Minibinder mutations against short-chain dehydrogenase/reductase SDR

Target, short-chain dehydrogenase/reductase SDR: MRIGNVINISSGASKMPLPAASLYSASKAALDAITISLSKELGSRNVRVNSILPGATETEGATSAGVTAGSYYEKMFIANTPLGRRGQPNDIAKAAVFLASDDAAWITGEQISVSGGMYGF

Starting binder: SPDDNRIMVINVLDPRSPRRYTFYRDRDGRLAVEIVNLRDPGDRRTVPLASMGDMLARLQAVLARVL

A model of the two together, with the target as the first chain:
Amino acid sequence: MRIGNVINISSGASKMPLPAASLYSASKAALDAITISLSKELGSRNVRVNSILPGATETEGATSAGVTAGSYYEKMFIANTPLGRRGQPNDIAKAAVFLASDDAAWITGEQISVSGGMYGF
Amino acid sequence: SPDDNRIMVINVLDPRSPRRYTFYRDRDGRLAVEIVNLRDPGDRRTVPLASMGDMLARLQAVLARVL
Repeated sequence: MRIGNVINISSGASKMPLPAASLYSASKAALDAITISLSKELGSRNVRVNSILPGATETEGATSAGVTAGSYYEKMFIANTPLGRRGQPNDIAKAAVFLASDDAAWITGEQISVSGGMYGF
Repeated sequence: SPDDNRIMVINVLDPRSPRRYTFYRDRDGRLAVEIVNLRDPGDRRTVPLASMGDMLARLQAVLARVL
């Protein structure tokens, strides 16, 4: 019987807080603390709990906020991403599926950057 | 029910629409996702999924909206 596992969608802002977004950054840091606490509580039931910290990702929200093809902000994000592109929702989705799989059986209580290298932690 | 065979639980805590997505197989082996509104947990629904590929596509669509 598969017990399933929990993946909290966090942000790099949890570890590298952003100006003008202190409440957002604080909420994501709190979510990461919850990840760690629950991983310790649920480990005996073989339930794993992890956070994904996405990098700059091409989303409807980012486009609406002005991060469009060729924009200053897109260029800045790409320049700060070692893999040389913004992430796609699929890049994050595949990481979640991996973390849910038995291939990740020894991974719990972790804050996992899925960022193309944008976050150096 | 999502208590049967959970595959993964995805928590998305967007302030405007905080939601929990529980991907699972029911007792007949059919894939589904339960979507719970965390501000109003009685507001929940279950969506059948045709395949593991459909599960991935659903997760991609969720992440495209909320990230």

All structures and binding outcomes here were computed, and none was measured in an experiment.

Trial 1. The binder received valine in place of Ile7, a strand residue that only grazed the target's Gly4, Asn5 and Ala100. The result was a predicted loss, and the starting design remained the running best. Val7 formed a backbone hydrogen bond with target Asn5, and the binder's Ile10 and Leu67 picked up target Ala96 and Thr59, respectively, but its Leu13 left target Leu31. Such scattered changes suggested that the shorter side chain had altered how the whole strand sat.

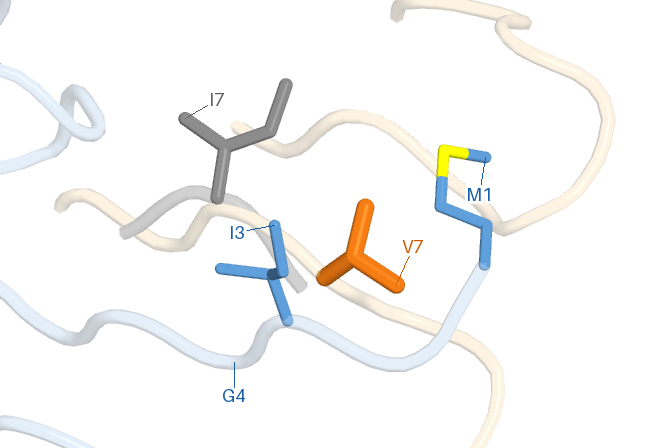
Valine (orange) in place of binder Ile7 (gray), with target Met1, Ile3 and Gly4 in blue and the old binder laid onto the new pose. Each close-up shows one of several predicted models, with close polar atoms joined by dashes; some don't hold up in repeat predictions, and the text doesn't count them.

Trial 2. Phenylalanine went in place of binder Asn11, which had paired its backbone with target Ile7 and Ile9 while both touching and hydrogen bonding to target Asn8. This brought a predicted loss. Phe11 kept the backbone pairing and lay against target Val6 and Asn8, but the hydrogen bond to Asn8 was gone. The added nonpolar contact probably could not make up for that polar partnership.

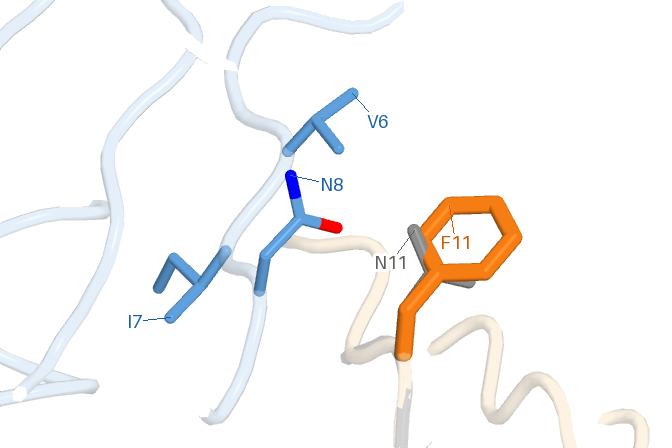
Phenylalanine in place of binder Asn11, with target Val6, Ile7 and Asn8.

Trial 3. Three binder mutations came together: glutamate in place of Asn5, histidine in place of Arg6 and phenylalanine in place of Gln60. The old residues had, in that order, touched target Arg2, paired backbones with target Gly4 and hydrogen bonded to target Asn90. A large predicted loss followed. The variant could not be placed reliably on the target, so there were no new contacts to interpret and no single mutation to blame.

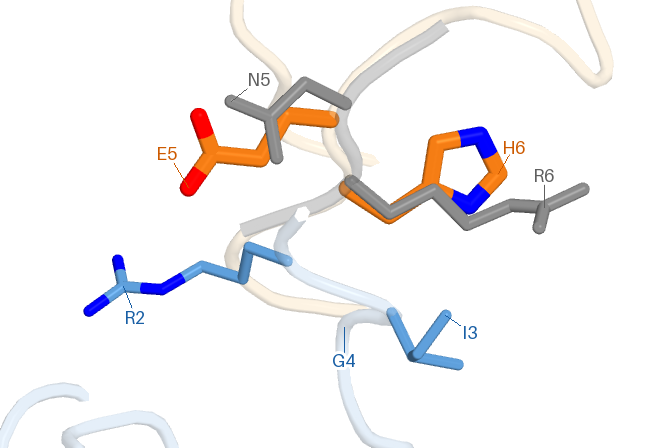
Histidine in place of binder Arg6 and glutamate in place of binder Asn5, laid onto the earlier design's pose beside target Arg2, Ile3 and Gly4.

Trial 4. Near the end of the binder's helix, lysine was put in place of Ala64, which had rested on target Pro89 and shared a backbone hydrogen bond with target Glu60. Predicted binding was about the same, and the mutation was not kept. Lys64 preserved both interactions, while binder Arg6 gained contact with target Arg2. The site apparently had room for a long, flexible side chain without rewarding it.

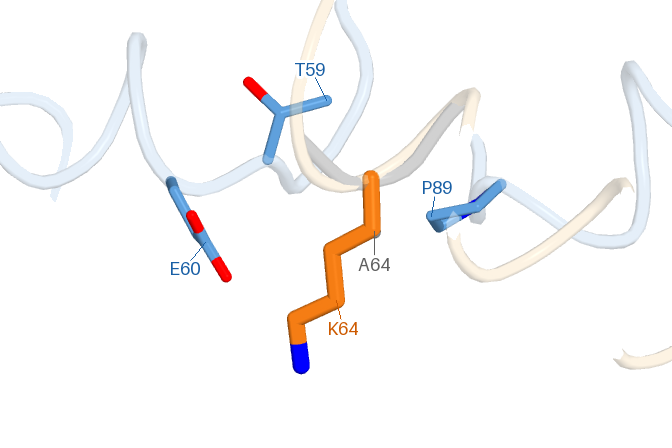
Lysine in place of binder Ala64, with target Thr59, Glu60 and Pro89.

Trial 5. This trial put phenylalanine in place of Leu13, a binder loop residue lying against target Leu31. The prediction hardly moved, so leucine stayed. Phe13 met the same target leucine, suggesting that either hydrophobic side chain could cover this spot.

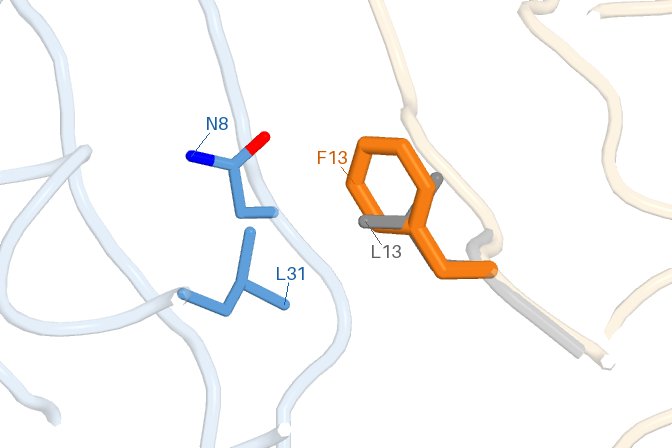
Phenylalanine in place of binder Leu13, with target Asn8 and Leu31.

Trial 6. Alanine went in place of Gln60 on the binder's helix, where the glutamine had touched target Asn90 and hydrogen bonded to it. The mutation gave a predicted gain and became part of the running best. Ala60 gave up the hydrogen bond but sat against both Pro89 and Asn90 of the target. A small, helix-favoring residue may have fitted the start of that target helix more snugly, outweighing one polar interaction.

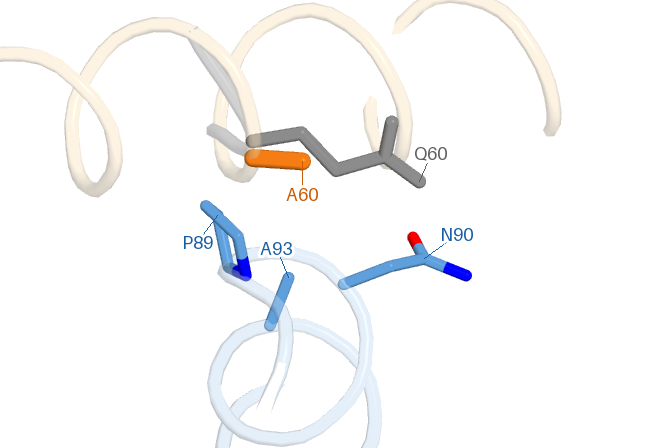
Alanine in place of binder Gln60, with target Pro89, Asn90 and Ala93.

Trial 7. With Ala60 carried forward, the binder took glutamate in place of Asn11, the hydrogen-bonding partner of target Asn8. The predicted loss was large. Glu11 held the backbone bonds to target Ile7 and Ile9 but no longer engaged Asn8. Binder Val12 also lost target Ile9, although binder Met8 gained target Ile7. Unlike an amide, a charged carboxylate cannot donate a hydrogen bond and is costly to shield from water, which may explain the poor fit.

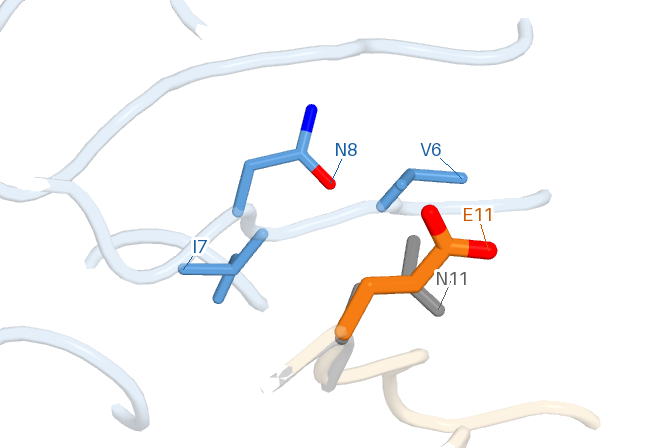
Glutamate in place of binder Asn11, with target Val6, Ile7 and Asn8.

Trial 8. The mutation was alanine in place of binder Val9, whose backbone had bonded to target Asn5 and Ile7 and whose side chain had met target Val6. There was no clear predicted change, and valine was retained. Ala9 lost the Val6 contact but kept the backbone bonds, so this position seemed to contribute mainly through strand pairing.

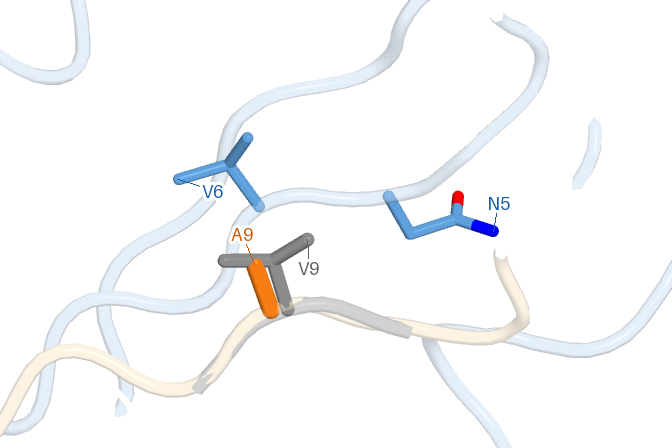
Alanine in place of binder Val9, with target Asn5 and Val6.

Trial 9. Proline was tried in place of binder Ala60, which had nestled against target Pro89 and Asn90. It produced a large predicted loss. No dependable arrangement of the complex emerged. Proline lacks the backbone amide hydrogen that a helix relies on, so it probably distorted the binder's helix where it faced the target.

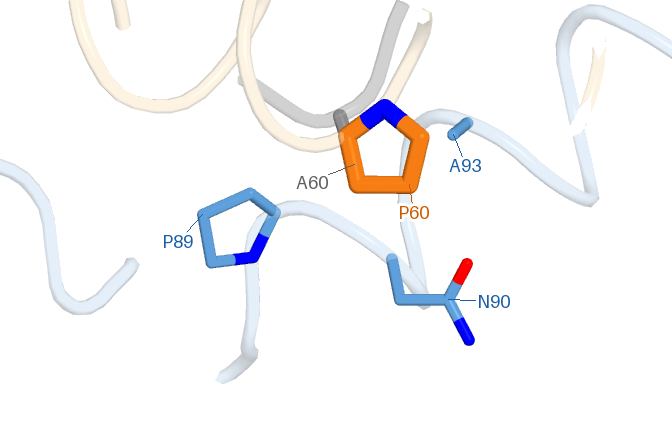
Proline in place of binder Ala60, with target Pro89, Asn90 and Ala93.

Trial 10. The binder received leucine in place of Met8, valine in place of Ala64 and lysine in place of Arg65. Met8 had touched target Ala100, Ala64 had met target Pro89 and the backbone of target Glu60, and Arg65 had leaned on that same glutamate. Together the mutations caused a large predicted loss. Leu8 added contacts with target Asn5 and Ile7, Val64 pressed on target Glu60, and Lys65 formed a salt bridge with it. These extra contacts did not explain the result. Valine's branched side chain is a poor helix former, but its effect was not isolated.

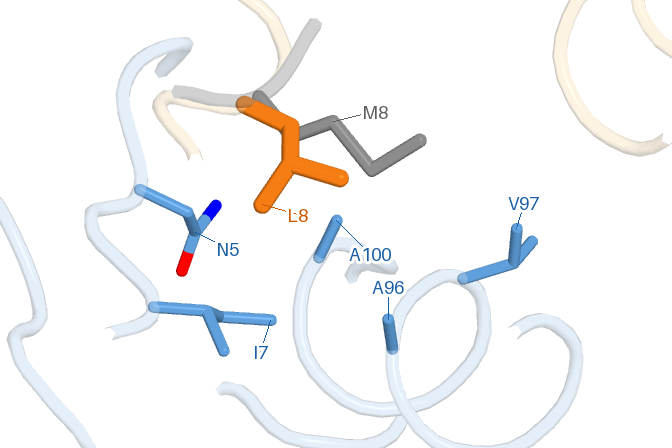
Leucine in place of binder Met8, with target Asn5, Ile7, Ala96, Val97 and Ala100.

Trial 11. Glutamine went in place of binder Arg65, which had lain against target Glu60. Predicted binding stayed roughly level, and the running best kept arginine. Gln65 only brushed the glutamate, implying that neither close contact nor a positive charge was essential here.

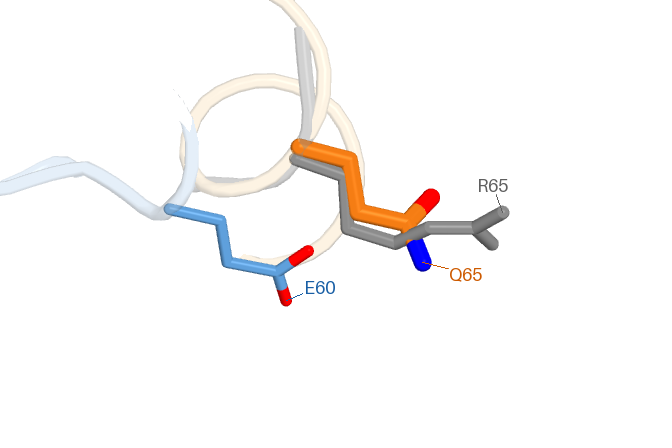
Glutamine in place of binder Arg65, with target Glu60.

Trial 12. This trial combined leucine in place of Asp4, methionine in place of Leu59 and glutamate in place of Ala60. In the running best, these binder residues had respectively made a backbone hydrogen bond to target Arg2, touched target Ala93, and met target Pro89 and Asn90. The combination ended in a large predicted loss. Leu4 lay against target Arg45, while the two new helix residues kept their predecessors' partners. The binder's Ile7, Ile10 and Met52 gained target Asn5, Ala96 and Val97, respectively, and its Leu13 lost target Leu31. A longer residue at binder position 60 may have undone the benefit of alanine, though the other mutations could also have been responsible.

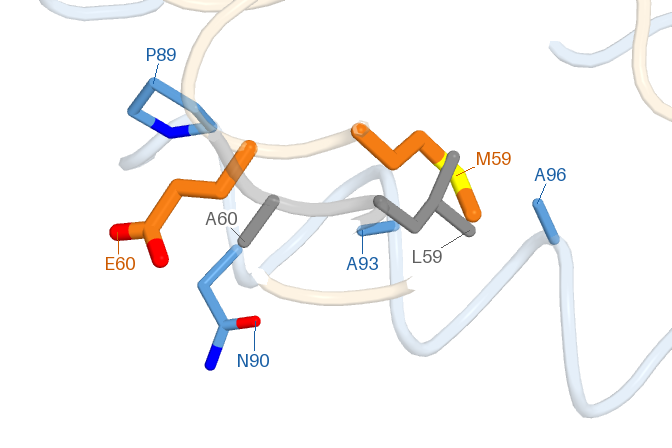
Glutamate in place of binder Ala60 and methionine in place of binder Leu59, with target Pro89, Asn90, Ala93 and Ala96.

Trial 13. Proline was put in place of binder Ile7, then in faint contact with target Asn5 and Ala100. A predicted loss resulted. Pro7 just reached target Ile3, binder Arg6 formed a salt bridge with target Asp102, and binder Ile10 met target Ala96. Farther along, the binder's Asn11 and Leu13 stopped resting on target Asn8 and Leu31. Since valine had also cost the Leu31 contact, isoleucine probably helped position the strand despite touching little of the target itself.

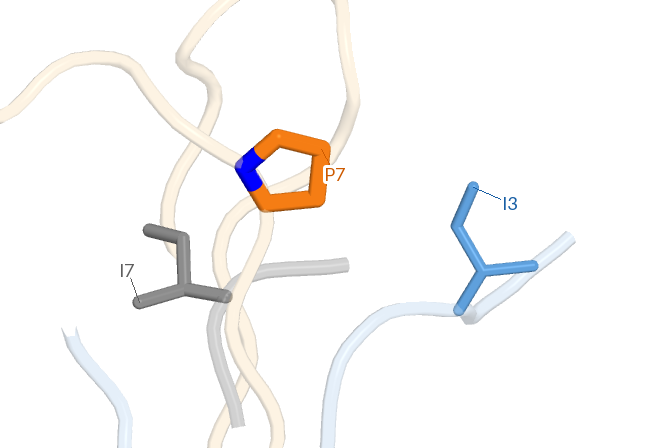
Proline in place of binder Ile7, with target Ile3.

Trial 14. The binder took tyrosine in place of Ala60, the small residue facing target Pro89 and Asn90. This led to a large predicted loss. Tyr60 still touched both, and binder Arg6 gained a backbone bond with target Gly4. However, binder Leu56 came away from target Ala93 and Lys94, and binder Leu67 from target Thr59. Losing contacts on both sides of the mutation suggested that the bulky ring had propped the helix off the target.

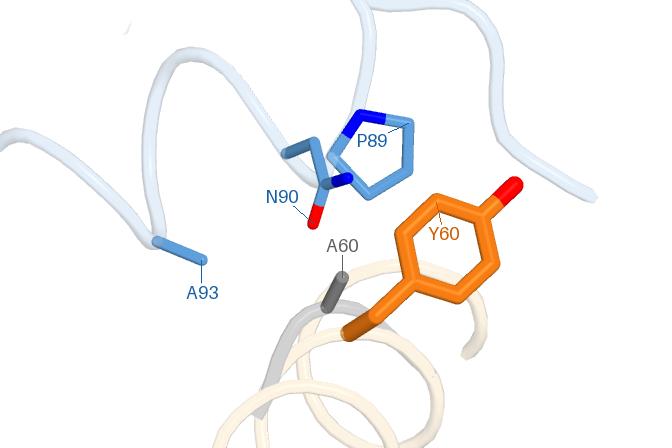
Tyrosine in place of binder Ala60, with target Pro89, Asn90 and Ala93.

Trial 15. Valine went in place of Ile10, a binder strand residue that had rested on target Ile7 and Ile9. The prediction was essentially unchanged, and the mutation was set aside. Val10 reached only Ile9, so the side-chain contact with target Ile7 appeared dispensable.

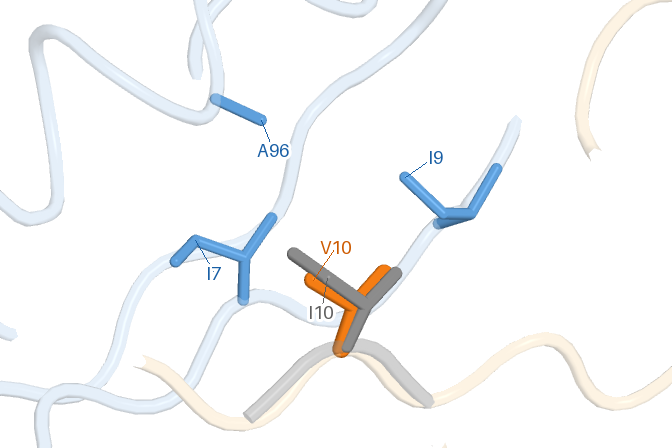
Valine in place of binder Ile10, with target Ile7, Ile9 and Ala96.

Trial 16. Glutamine was tried in place of Leu56, a binder helix residue that had touched target Ala93 and Lys94. A predicted gain made this variant the running best. Gln56 kept both contacts, extended to target Val97 and hydrogen bonded to target Asn90. Its methylene groups probably supplied much of leucine's packing, while its amide gave Asn90 a polar partner without crowding binder position 60.

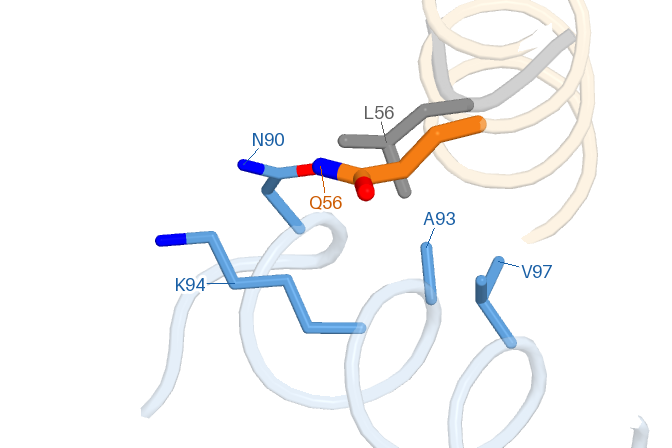
Glutamine in place of binder Leu56, with target Asn90, Ala93, Lys94 and Val97.

Trial 17. The binder carrying Gln56 and Ala60 received valine in place of Ile10, tyrosine in place of Arg58 and lysine in place of Ala64. Ile10 had touched target Ile7 and Ile9, Arg58 had made no consistent target contact, and Ala64 had met target Pro89 and the backbone of target Glu60. The set yielded a predicted gain and was kept. Val10 touched only Ile9, Tyr58 found no lasting partner on the target, and Lys64 preserved alanine's interactions. Elsewhere, binder Leu67 gained target Thr57 and binder Leu63 lost target Ala93. The contacts offered no clear explanation. Val10 and Lys64 had each been neutral in earlier designs and Tyr58 was never tried alone, so the credit belonged to the combination.

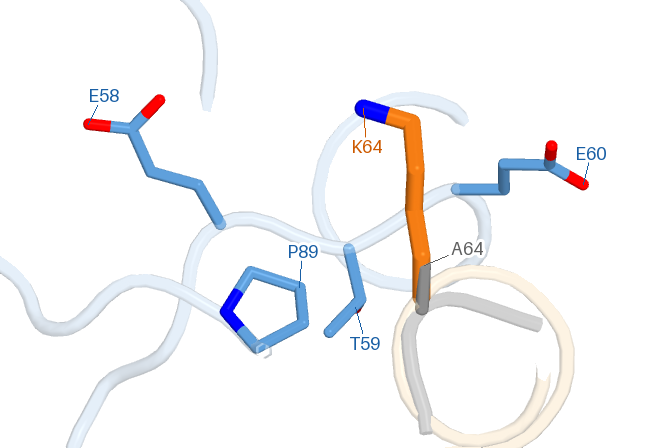
Lysine in place of binder Ala64, with target Glu58, Thr59, Glu60 and Pro89.

The best design overall came from trial 17 and differed from the start by Val10, Gln56, Tyr58, Ala60 and Lys64. It showed a large predicted gain over the starting binder, and its interface was modelled with confidence.

Final binder: SPDDNRIMVVNVLDPRSPRRYTFYRDRDGRLAVEIVNLRDPGDRRTVPLASMGDMQAYLAAVLKRVL

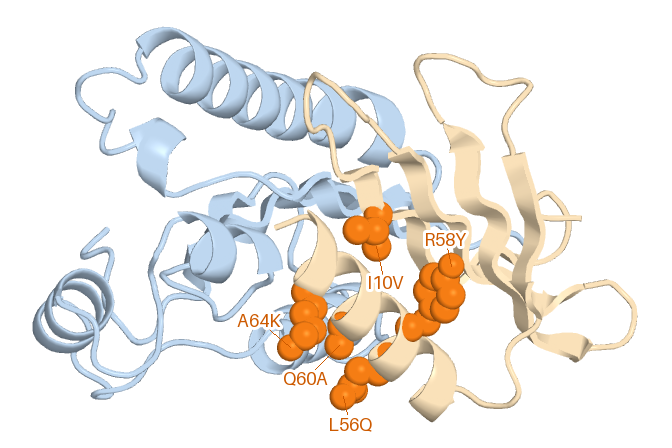
The whole final complex, with the target pale blue, the binder pale orange and the side chains that differ from the start as orange spheres.

Against this target, the predictions favored a binder strand paired with the target's Asn5 to Ile9 through the backbones of binder positions 9 and 11. Position 11 did best as asparagine, whose amide could hydrogen bond to target Asn8. The binder's hydrophobic Met8 covered target Ala100, its positions 10 and 12 covered target Ile9, and its position 13 covered target Leu31. Size was flexible along this stretch, with alanine tolerated at 9, valine at 10 and phenylalanine at 13. Binder position 7 preferred isoleucine despite its light contact.

On the binder's helix, the predictions favored a small alanine at 60 against target Pro89 and Asn90, and a glutamine at 56 that could both lie along the target helix and hydrogen bond to Asn90. Binder leucines at 59, 63 and 67 supplied further nonpolar contact, though none was varied alone, and lysine at 64 and glutamine at 65 were tolerated. The predictions argued against proline or a bulky ring at binder position 60, phenylalanine or glutamate at 11, and valine or proline at 7. Extra contacts, even salt bridges, did not by themselves signal better predicted binding.